# Designing a minibinder around an exposed phenylalanine

A phenylalanine sits in a surface loop of a nucleotidyltransferase family protein from Trebonia sp., just ahead of a helix that begins with two leucines. Charged side chains flank this greasy patch, and our starting design, an 81-residue minibinder, covers it with three helices and an N-terminal loop.

Target sequence: MTDDVLTMEELRRRRAEILDLARKRGAHRIAVFGSVARGKARPDTDLDLLVDFELGAFLLDHVALVQDLEELRGLAVDVVTRNALKPRDEHICAEAIDL

Starting binder: MRLYHYPFEVSDEEAYKRAKKMFEEGGEEYFLKRLNFVRRLLKNIDEYKDDMSEEEFEEFRNNIILIIEQAEKYYKRIKSQ

Structure prediction before any mutation:
Amino acid sequence: MTDDVLTMEELRRRRAEILDLARKRGAHRIAVFGSVARGKARPDTDLDLLVDFELGAFLLDHVALVQDLEELRGLAVDVVTRNALKPRDEHICAEAIDL
Amino acid sequence: MRLYHYPFEVSDEEAYKRAKKMFEEGGEEYFLKRLNFVRRLLKNIDEYKDDMSEEEFEEFRNNIILIIEQAEKYYKRIKSQ
């Protein structure tokens, strides 16, 4: 069990790696939301990412991105596409911080 | 994993091109590892029932099935060449 808490600062230090993995899966415009974006992450917090996928993305690309990022960070990652957001998800866009 | 609202209009040919790219760049083992992950997710899908509404869960389940069907179709097409 790790005592470290994930922060925006730590994510920015690894920005190039994260963006490279995302690009390989057809994802871009990567932003962070949720507990990490609010500065309230705990050791068991998922990393929540908001992304755009290229038009016509292969559905397994989403799964691959999640798994590639989980391998990079060693913790749970959740990836949400911007075009999947509903009106009730407006708070996600408001709090999202570009990586 | 938030796949339950994954709205796609996917050109079959464009999706195949991306599947082929994934296969070529990562190899068969990489491709199958991702597909098998989703197969296990479906097998254990009831673990997610309490995380969402019944309607959201059904949508989530259907999206997982779609991912598997698409990946299996393209895997077969790739291997047949």

Every structure here is computed, and every binding outcome is a prediction from a modeled interface, not a measurement.

The phenylalanine is the target's Phe58, followed by Leu59 and Leu60. A script picks the binder mutations, and each variant is compared with the working design, the best one so far.

## R18T/A19L

In the binder's first helix, Arg18 hydrogen-bonds to the backbone of the target's Lys24, forms a salt bridge with its Asp61 and packs against its Ala57 and Phe58. Neighboring Ala19 also touches Phe58.

The binder bearing R18T/A19L is predicted to stick to the target far worse than the starting design, and no reliable pose emerges. Threonine lacks arginine's reach and charge, and leucine may crowd the ring, so either could be responsible.

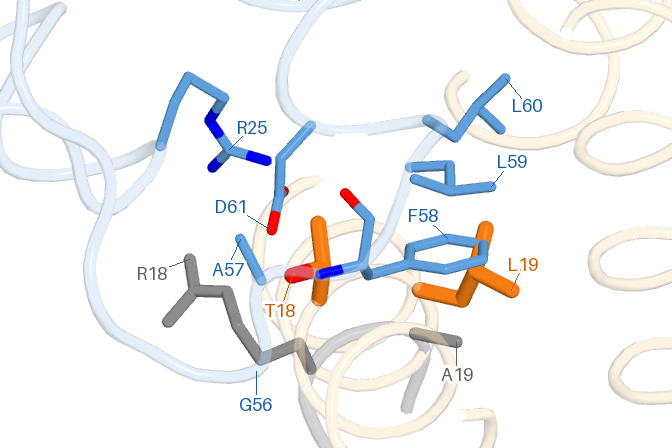
R18T/A19L near the target's Phe58 and Asp61, with old side chains in gray, new ones in orange and target residues in blue. In every panel, a dashed line is a polar contact in that particular model; the discussion ignores those that don't recur across predictions.

## R2E/Y74K

The binder's Arg2, in the N-terminal loop, holds the target's Asp78 through a salt bridge and a backbone hydrogen bond. Tyr74, in the third helix, lies against the target's Phe58.

When introduced into this binder, R2E/Y74K severely impairs predicted binding. The model cannot place the variant with confidence. Plausibly, glutamate repels Asp78 while lysine deprives Phe58 of an aromatic partner.

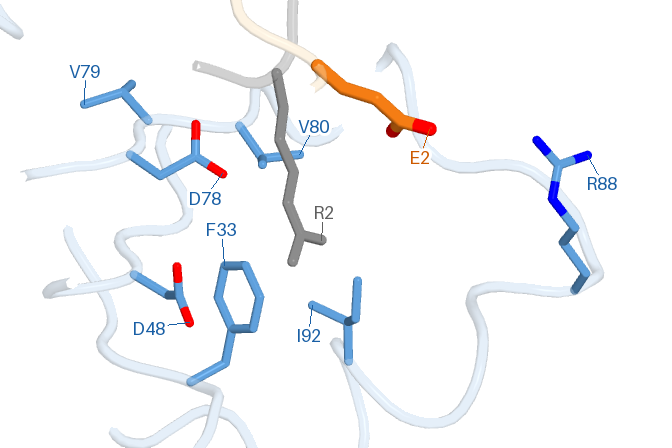
R2E beside the target's Asp78, Val79 and Val80.

## A15G/F31T

Ala15, in the binder's first helix, only grazes the target's Gly56 and Phe58. Phe31, in the second, packs against the target's Phe58 and Leu60.

A15G/F31T, when placed in the working design, shifts computed binding sharply for the worse, leaving no dependable pose. Glycine tends to loosen helices and threonine offers much less hydrophobic surface than phenylalanine, so the binder's own fold may suffer too.

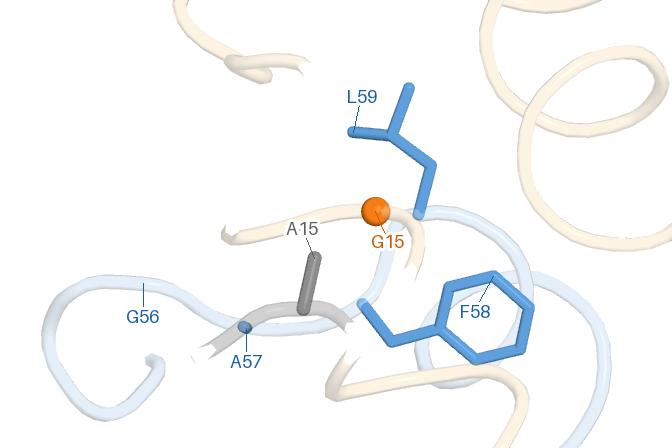
A15G next to the target's Gly56, Ala57 and Phe58.

## H5W/L66I

Both binder residues are peripheral: His5, in the loop, brushes the target's Ala84, and Leu66, in the third helix, brushes its Leu59.

In silico, the H5W/L66I variant's affinity declines relative to the working design. Its pose is uncertain, and such faint original contacts do not explain the loss.

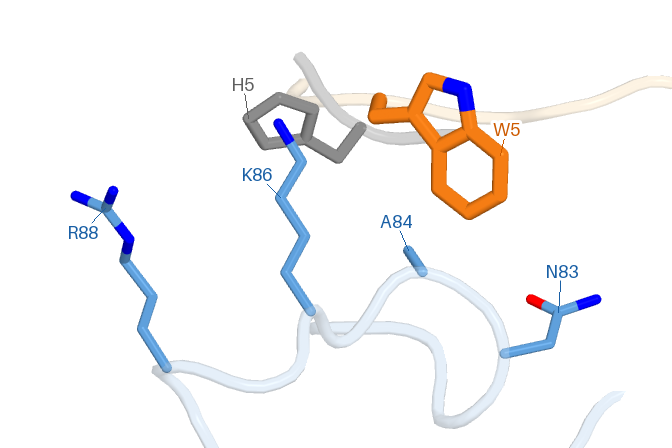
H5W near the target's Asn83, Ala84 and Lys86.

## A15S/I67S

The binder's Ala15 sits just within reach of the target's Gly56 and Phe58. Its Ile67, in the third helix, packs against the target's Leu59 and Leu60.

The A15S/I67S variant is predicted to engage the target much more strongly, and it becomes the working design. Ser15 nestles against Gly56 and hydrogen-bonds to its backbone, while Ser67 keeps only the Leu59 contact. The binder's Tyr6 gains a hydrogen bond to the Phe58 backbone, and its Met22 and Phe31 leave that ring.

Glycine leaves its backbone accessible, which likely suits a small hydroxyl. Shrinking position 67 may also help the binder settle, so neither serine gets sole credit.

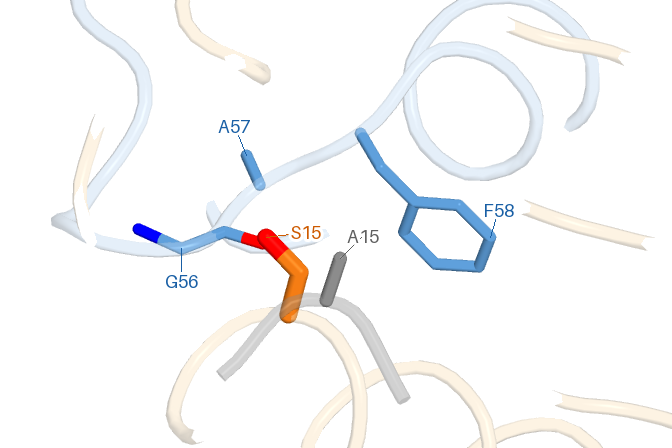
A15S alongside the target's Gly56, Ala57 and Phe58.

## V38F/Y74L

Val38, in the binder's second helix, now rests on the target's Leu59, and Tyr74 still meets the target's Phe58.

According to the prediction, V38F/Y74L makes the binder far worse at holding the target, with no convincing pose. Phenylalanine may be too big for valine's space. Alternatively, Phe58 may need its tyrosine partner, since both variants replacing Tyr74 fare badly.

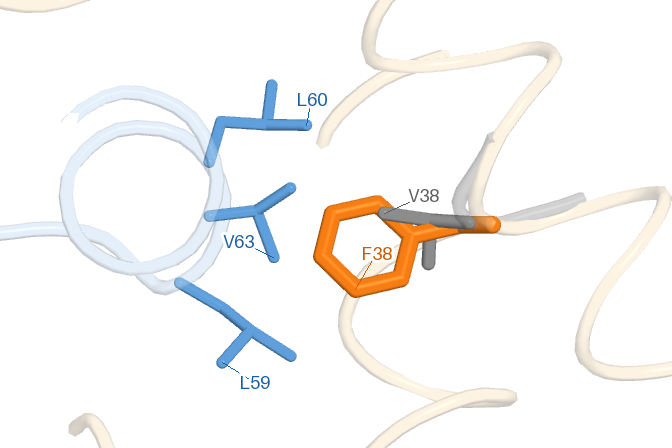
V38F facing the target's Leu59, Leu60 and Val63.

## S15V/M22I

In the binder's first helix, Ser15 bonds to the backbone of the target's Gly56, and Met22 lies across its Leu60 and Asp61.

The binder bearing S15V/M22I is expected to stick much less well than the working design. Ile22 keeps methionine's partners, but Val15 touches Phe58 instead of Gly56, and the binder's Tyr6 lets go of Phe58. The missing hydroxyl is a likely cause, though both new side chains are also beta-branched, which helices tend to dislike.

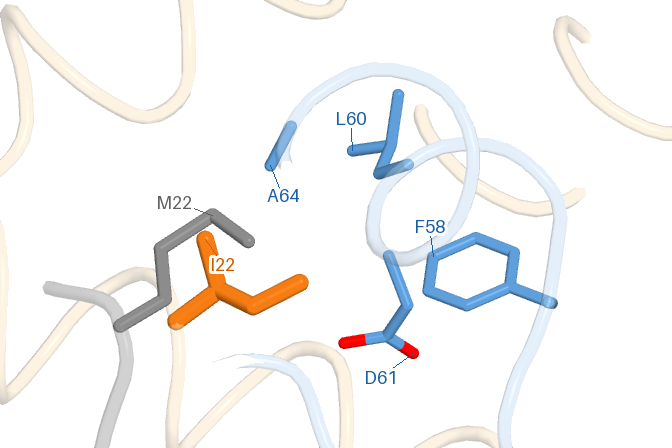
M22I beside the target's Leu60 and Asp61.

## H5Y/Y6V

In the binder's loop, His5 now packs against the target's Ala84 and Lys86. Tyr6 hydrogen-bonds to the backbone of the target's Phe58 and Leu59 and packs against both, as well as its His62.

Introducing H5Y/Y6V has essentially no effect on predicted binding, and the working design stays. Tyr5 only skims the target's Thr81 and Ala84, and Val6 finds no lasting partner. Tyr6 seems to matter less than its contacts suggest, unless Tyr5 compensates in a way the contacts do not show.

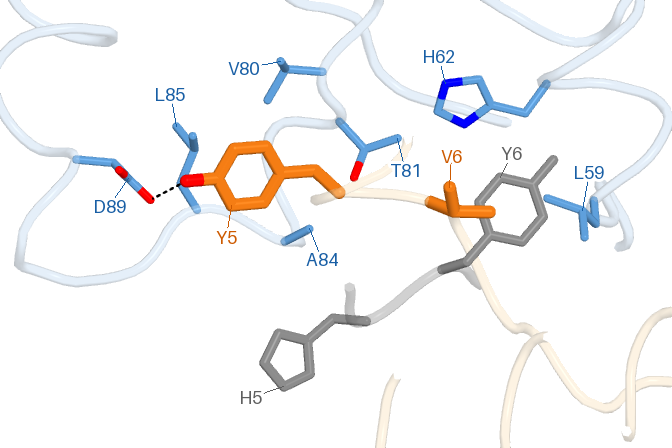
H5Y/Y6V near the target's Leu59, His62, Thr81 and Ala84.

## H5Y/G26D

His5, against the target's Ala84 and Lys86, is now mutated together with Gly26, a first-helix binder residue with no steady target contact.

H5Y/G26D, when placed in the working design, shifts predicted binding favorably, and both mutations are carried forward. Asp26 forms salt bridges with the target's Lys24 and Arg25. Tyr5 packs on Ala84 and hydrogen-bonds through its backbone to the target's Thr81, and the binder's Met22 returns to Phe58.

An acid facing basic residues is an appealing explanation, especially as H5Y brought no net gain alongside Y6V. Still, neither mutation is tested alone.

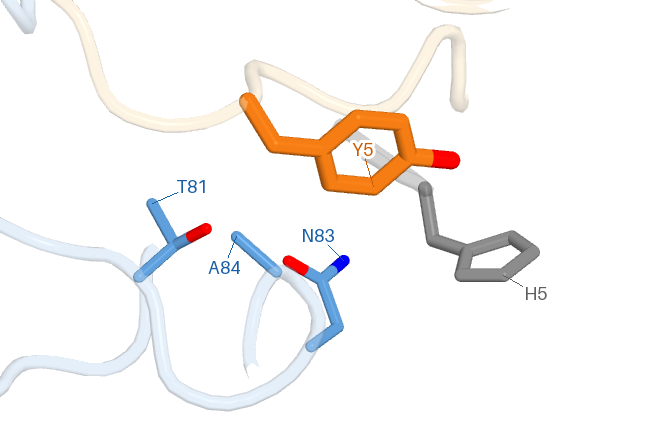
H5Y beside the target's Thr81, Asn83 and Ala84.

## R34Y/D51L

Arg34, in the binder's second helix, packs on the target's Leu60, Val63 and Ala64 and hydrogen-bonds to its Gln67, but sits near the like charge of its Arg25. The binder's Asp51 makes a backbone hydrogen bond to the target's Arg88.

In silico, the R34Y/D51L variant's affinity is on par with the working design, and it is not adopted. Tyr34 keeps the packing, leans on Gln67 and hydrogen-bonds to Arg25, while Leu51 loses touch with the target. Relief from repulsion may offset the lost bonds.

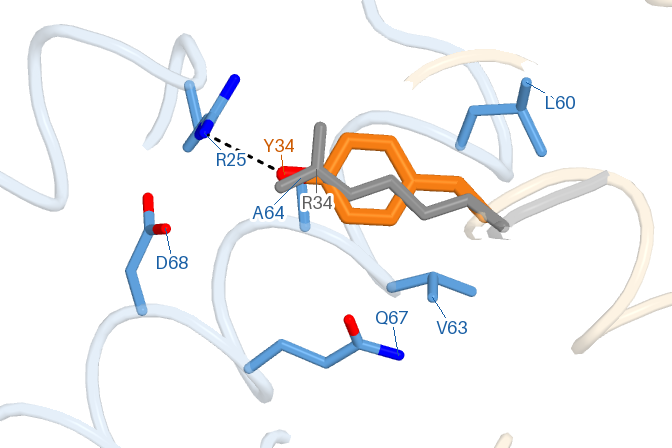
R34Y among the target's Arg25, Leu60, Val63 and Gln67.

## F31Y/R34Y

The binder's Phe31 touches the target's Leu60, one helical turn from Arg34 and its contacts with the target's Leu60, Val63, Ala64 and Gln67.

The F31Y/R34Y variant is modeled as engaging the target about as strongly as the working design, which remains in place. Tyr31 stays on Leu60, and Tyr34 again bonds to the target's Arg25. Two level results suggest that tyrosine is a fair substitute at position 34.

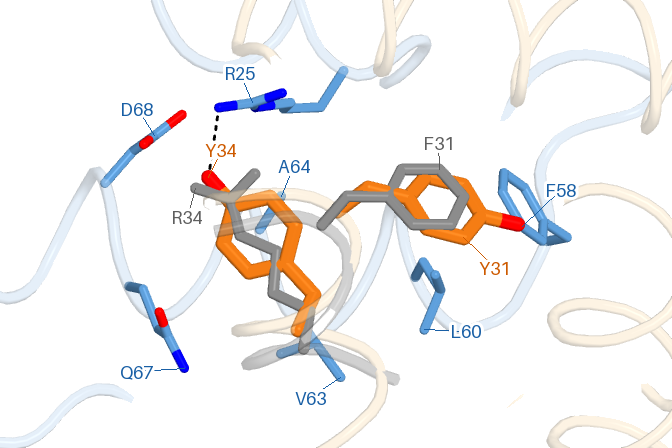
F31Y/R34Y around the target's Arg25, Leu60 and Ala64.

## Y6V/E14L

In the current working design, the binder's Tyr6 only grazes the target's Phe53 and Ala57. Glu14, in the first helix, is similarly marginal at the target's Gly56.

According to the prediction, Y6V/E14L makes the binder no better or worse at holding the target, so it is set aside. Val6 reaches the target's Ala84 and Leu14 its Leu55, but these contacts at the rim apparently add little.

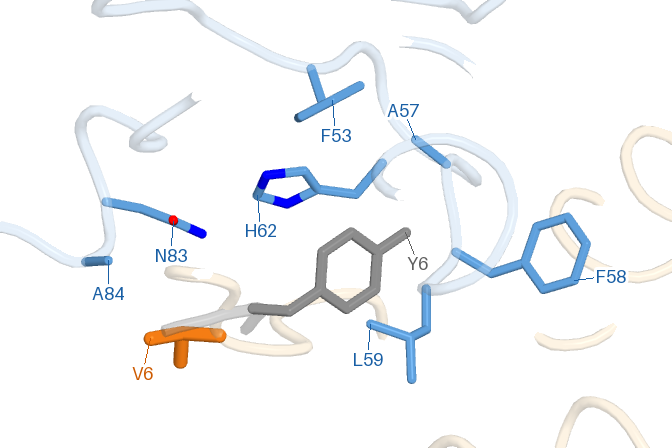
Y6V with the target's Phe53, Ala57 and Ala84.

## Y6H/S15M

This variant changes the binder's lightly engaged Tyr6 and its Ser15, which hydrogen-bonds to the backbone of the target's Gly56.

The binder bearing Y6H/S15M is predicted to stick far worse than the working design. His6 touches the target's Asn83 and Met15 packs on its Phe58. The binder's Arg18 and Met22 both leave that ring, and Arg18 trades its bond to the target's Lys24 for one to Gly56. Since position 6 tolerates valine, the likelier cause is a bulky methionine displacing its neighbors.

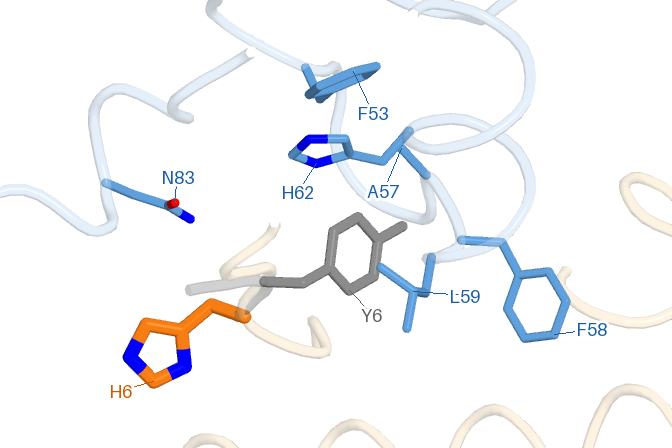
Y6H with the target's Phe53, Ala57 and Asn83.

## Y4F/R18T

The binder's Tyr4, in the loop, packs on the target's Val80. Arg18 hydrogen-bonds to the backbone of the target's Lys24 and Arg25, forms salt bridges with its Glu54 and Asp61, and lies against its Phe58.

When introduced into this binder, Y4F/R18T greatly weakens computed binding. Phe4 keeps the Val80 contact. Thr18 still touches Phe58 and bonds to the target's Gly56 backbone, but Ser15 loses its own bond there and arginine's polar network is gone. Both variants containing R18T fare very poorly, which points to that network.

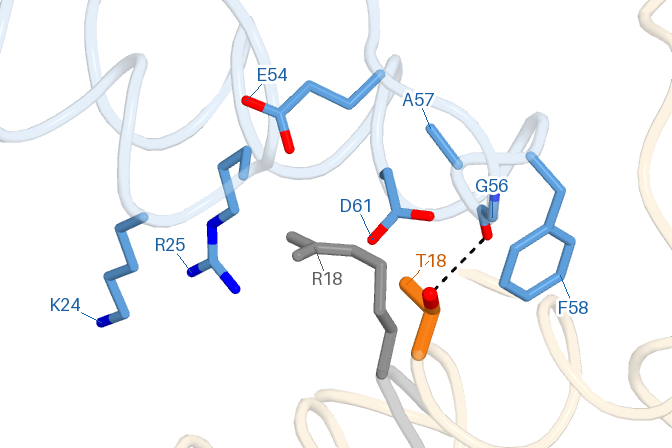
R18T amid the target's Lys24, Glu54, Gly56, Phe58 and Asp61.

## M22Q/E56Q

The binder's Met22 covers the target's Phe58, Leu60 and Asp61. Glu56, in the binder's third helix, packs against the target's Lys86 and forms a salt bridge with its Arg88.

M22Q/E56Q, when placed in the working design, shifts modeled binding unfavorably. Gln22 packs only on Leu60 and hydrogen-bonds to its backbone, while Gln56 touches Arg88 without a charge to pair with it. The amides probably give up both hydrophobic cover and electrostatic attraction.

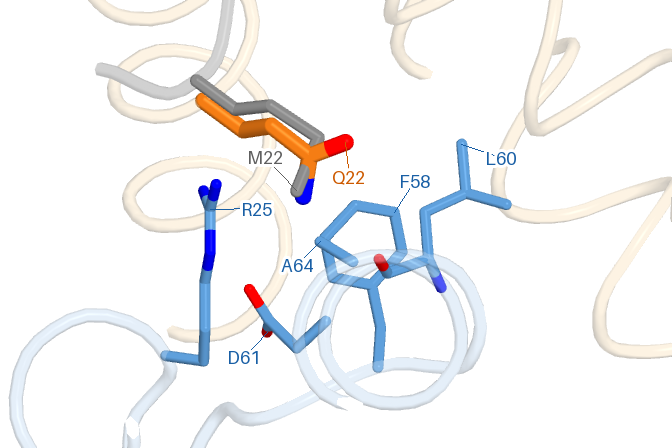
M22Q next to the target's Phe58, Leu60 and Asp61.

## F31L/E56L

Here the binder's Phe31, resting on the target's Leu60, changes along with Glu56, the partner of the target's Lys86 and Arg88.

In silico, the F31L/E56L variant's affinity falls below that of the working design. Leu31 still meets Leu60, but Leu56 hardly reaches Lys86, and the binder's Met22 slips off the target's Phe58 and Asp61. As in the previous variant, the Arg88 salt bridge disappears, so its loss may contribute to both declines.

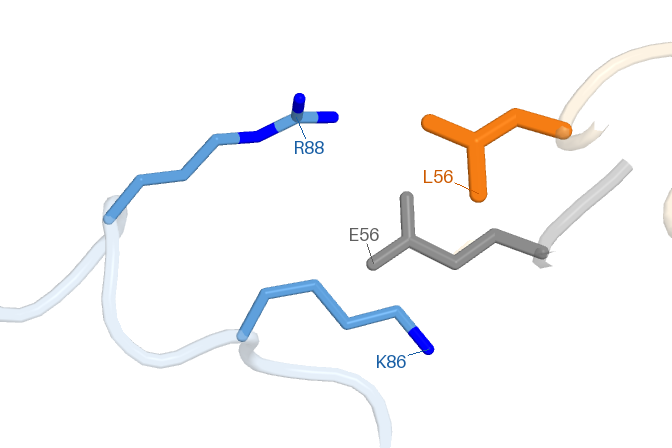
E56L near the target's Lys86 and Arg88.

## Y4W/R34W

The binder's Tyr4 sits on the target's Val80, while Arg34 spans the target's Leu60, Val63 and Ala64 and bonds to its Gln67.

The Y4W/R34W variant is predicted to engage the target far less strongly than the working design. Trp4 abandons Val80 and only brushes the target's Ala84. Trp34 keeps the packing and bonds to the Leu60 backbone, but the binder's Ser15 and Arg18 lose their bonds to the target's Gly56 and Lys24. One or both bulky rings may nudge the first helix out of place.

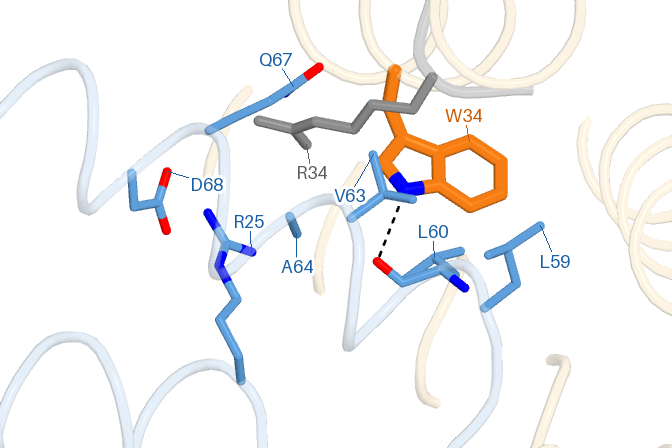
R34W against the target's Leu60, Val63 and Ala64.

## D26R/R34P

The binder's Asp26 pairs with the target's Lys24 and Arg25, and Arg34 lies along the target helix from Leu60 to Gln67.

According to the prediction, D26R/R34P makes the binder much worse at holding the target. The pose shifts, with Arg26 barely reaching the target's Asp68. Pro34 retains the hydrophobic contacts, but the binder's Ser15 and Arg18 lose their hydrogen bonds to the target backbone. Charge reversal beside a basic patch and proline within a helix are both plausible causes.

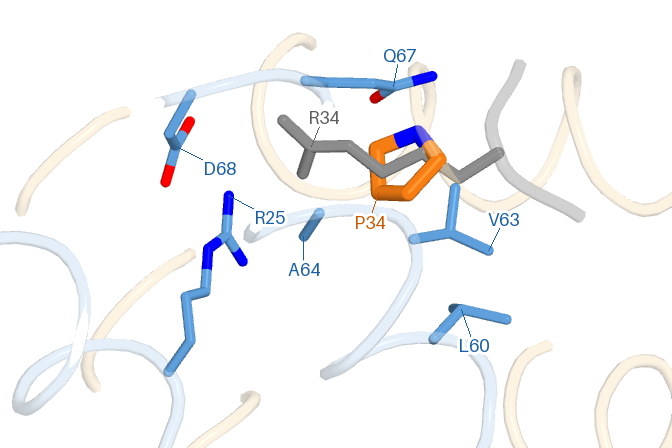
R34P facing the target's Leu60, Val63 and Ala64.

## What this target wants

The best design overall combines A15S/I67S with H5Y/G26D. It is predicted to bind far better than the starting design, and its interface is modeled with confidence.

Final binder: MRLYYYPFEVSDEESYKRAKKMFEEDGEEYFLKRLNFVRRLLKNIDEYKDDMSEEEFEEFRNNIILSIEQAEKYYKRIKSQ

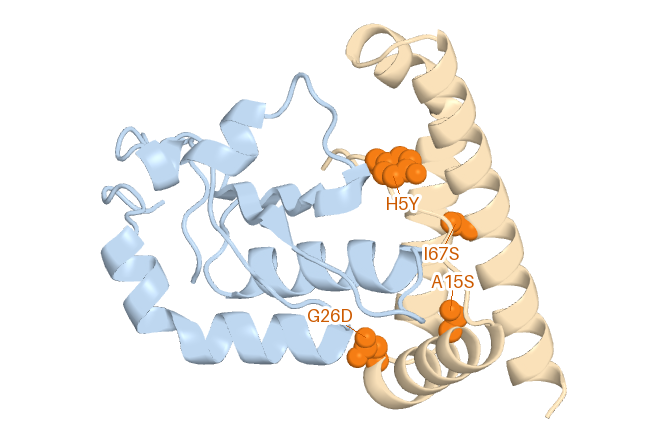
The final complex, with the target in pale blue, the binder in pale orange and side chains that differ from the start as orange spheres.

Because mutations come in pairs, preferences at single positions remain inferences. The predictions favor a well-fitted hydrophobic cover for the target's Phe58, Leu59 and Leu60, supplied by the binder's Ala19, Met22, Phe31, Val38 and Tyr74, with a small serine at 67.

Around that center, they favor precise polar partners. The binder's Ser15 offers a small hydroxyl to the target's Gly56 backbone, and its long, positive Arg18 reaches the target's Glu54, Asp61 and the backbone of Lys24 and Arg25. Acids suit binder positions 26 and 56, facing the target's Lys24 and Arg25 on one side and Arg88 on the other. In the binder's loop, tyrosines at 4 and 5 meet the target's Val80, Thr81 and Ala84.

There is some latitude, as binder position 6 accepts valine, 14 and 51 accept leucine, and 31 and 34 accept tyrosine. The predictions disfavor variants that put glycine or a larger hydrophobe at 15, shorten Arg18, replace Tyr74, remove the acids at 26 or 56, add tryptophan at 4, 5 or 34, or put proline in the second helix.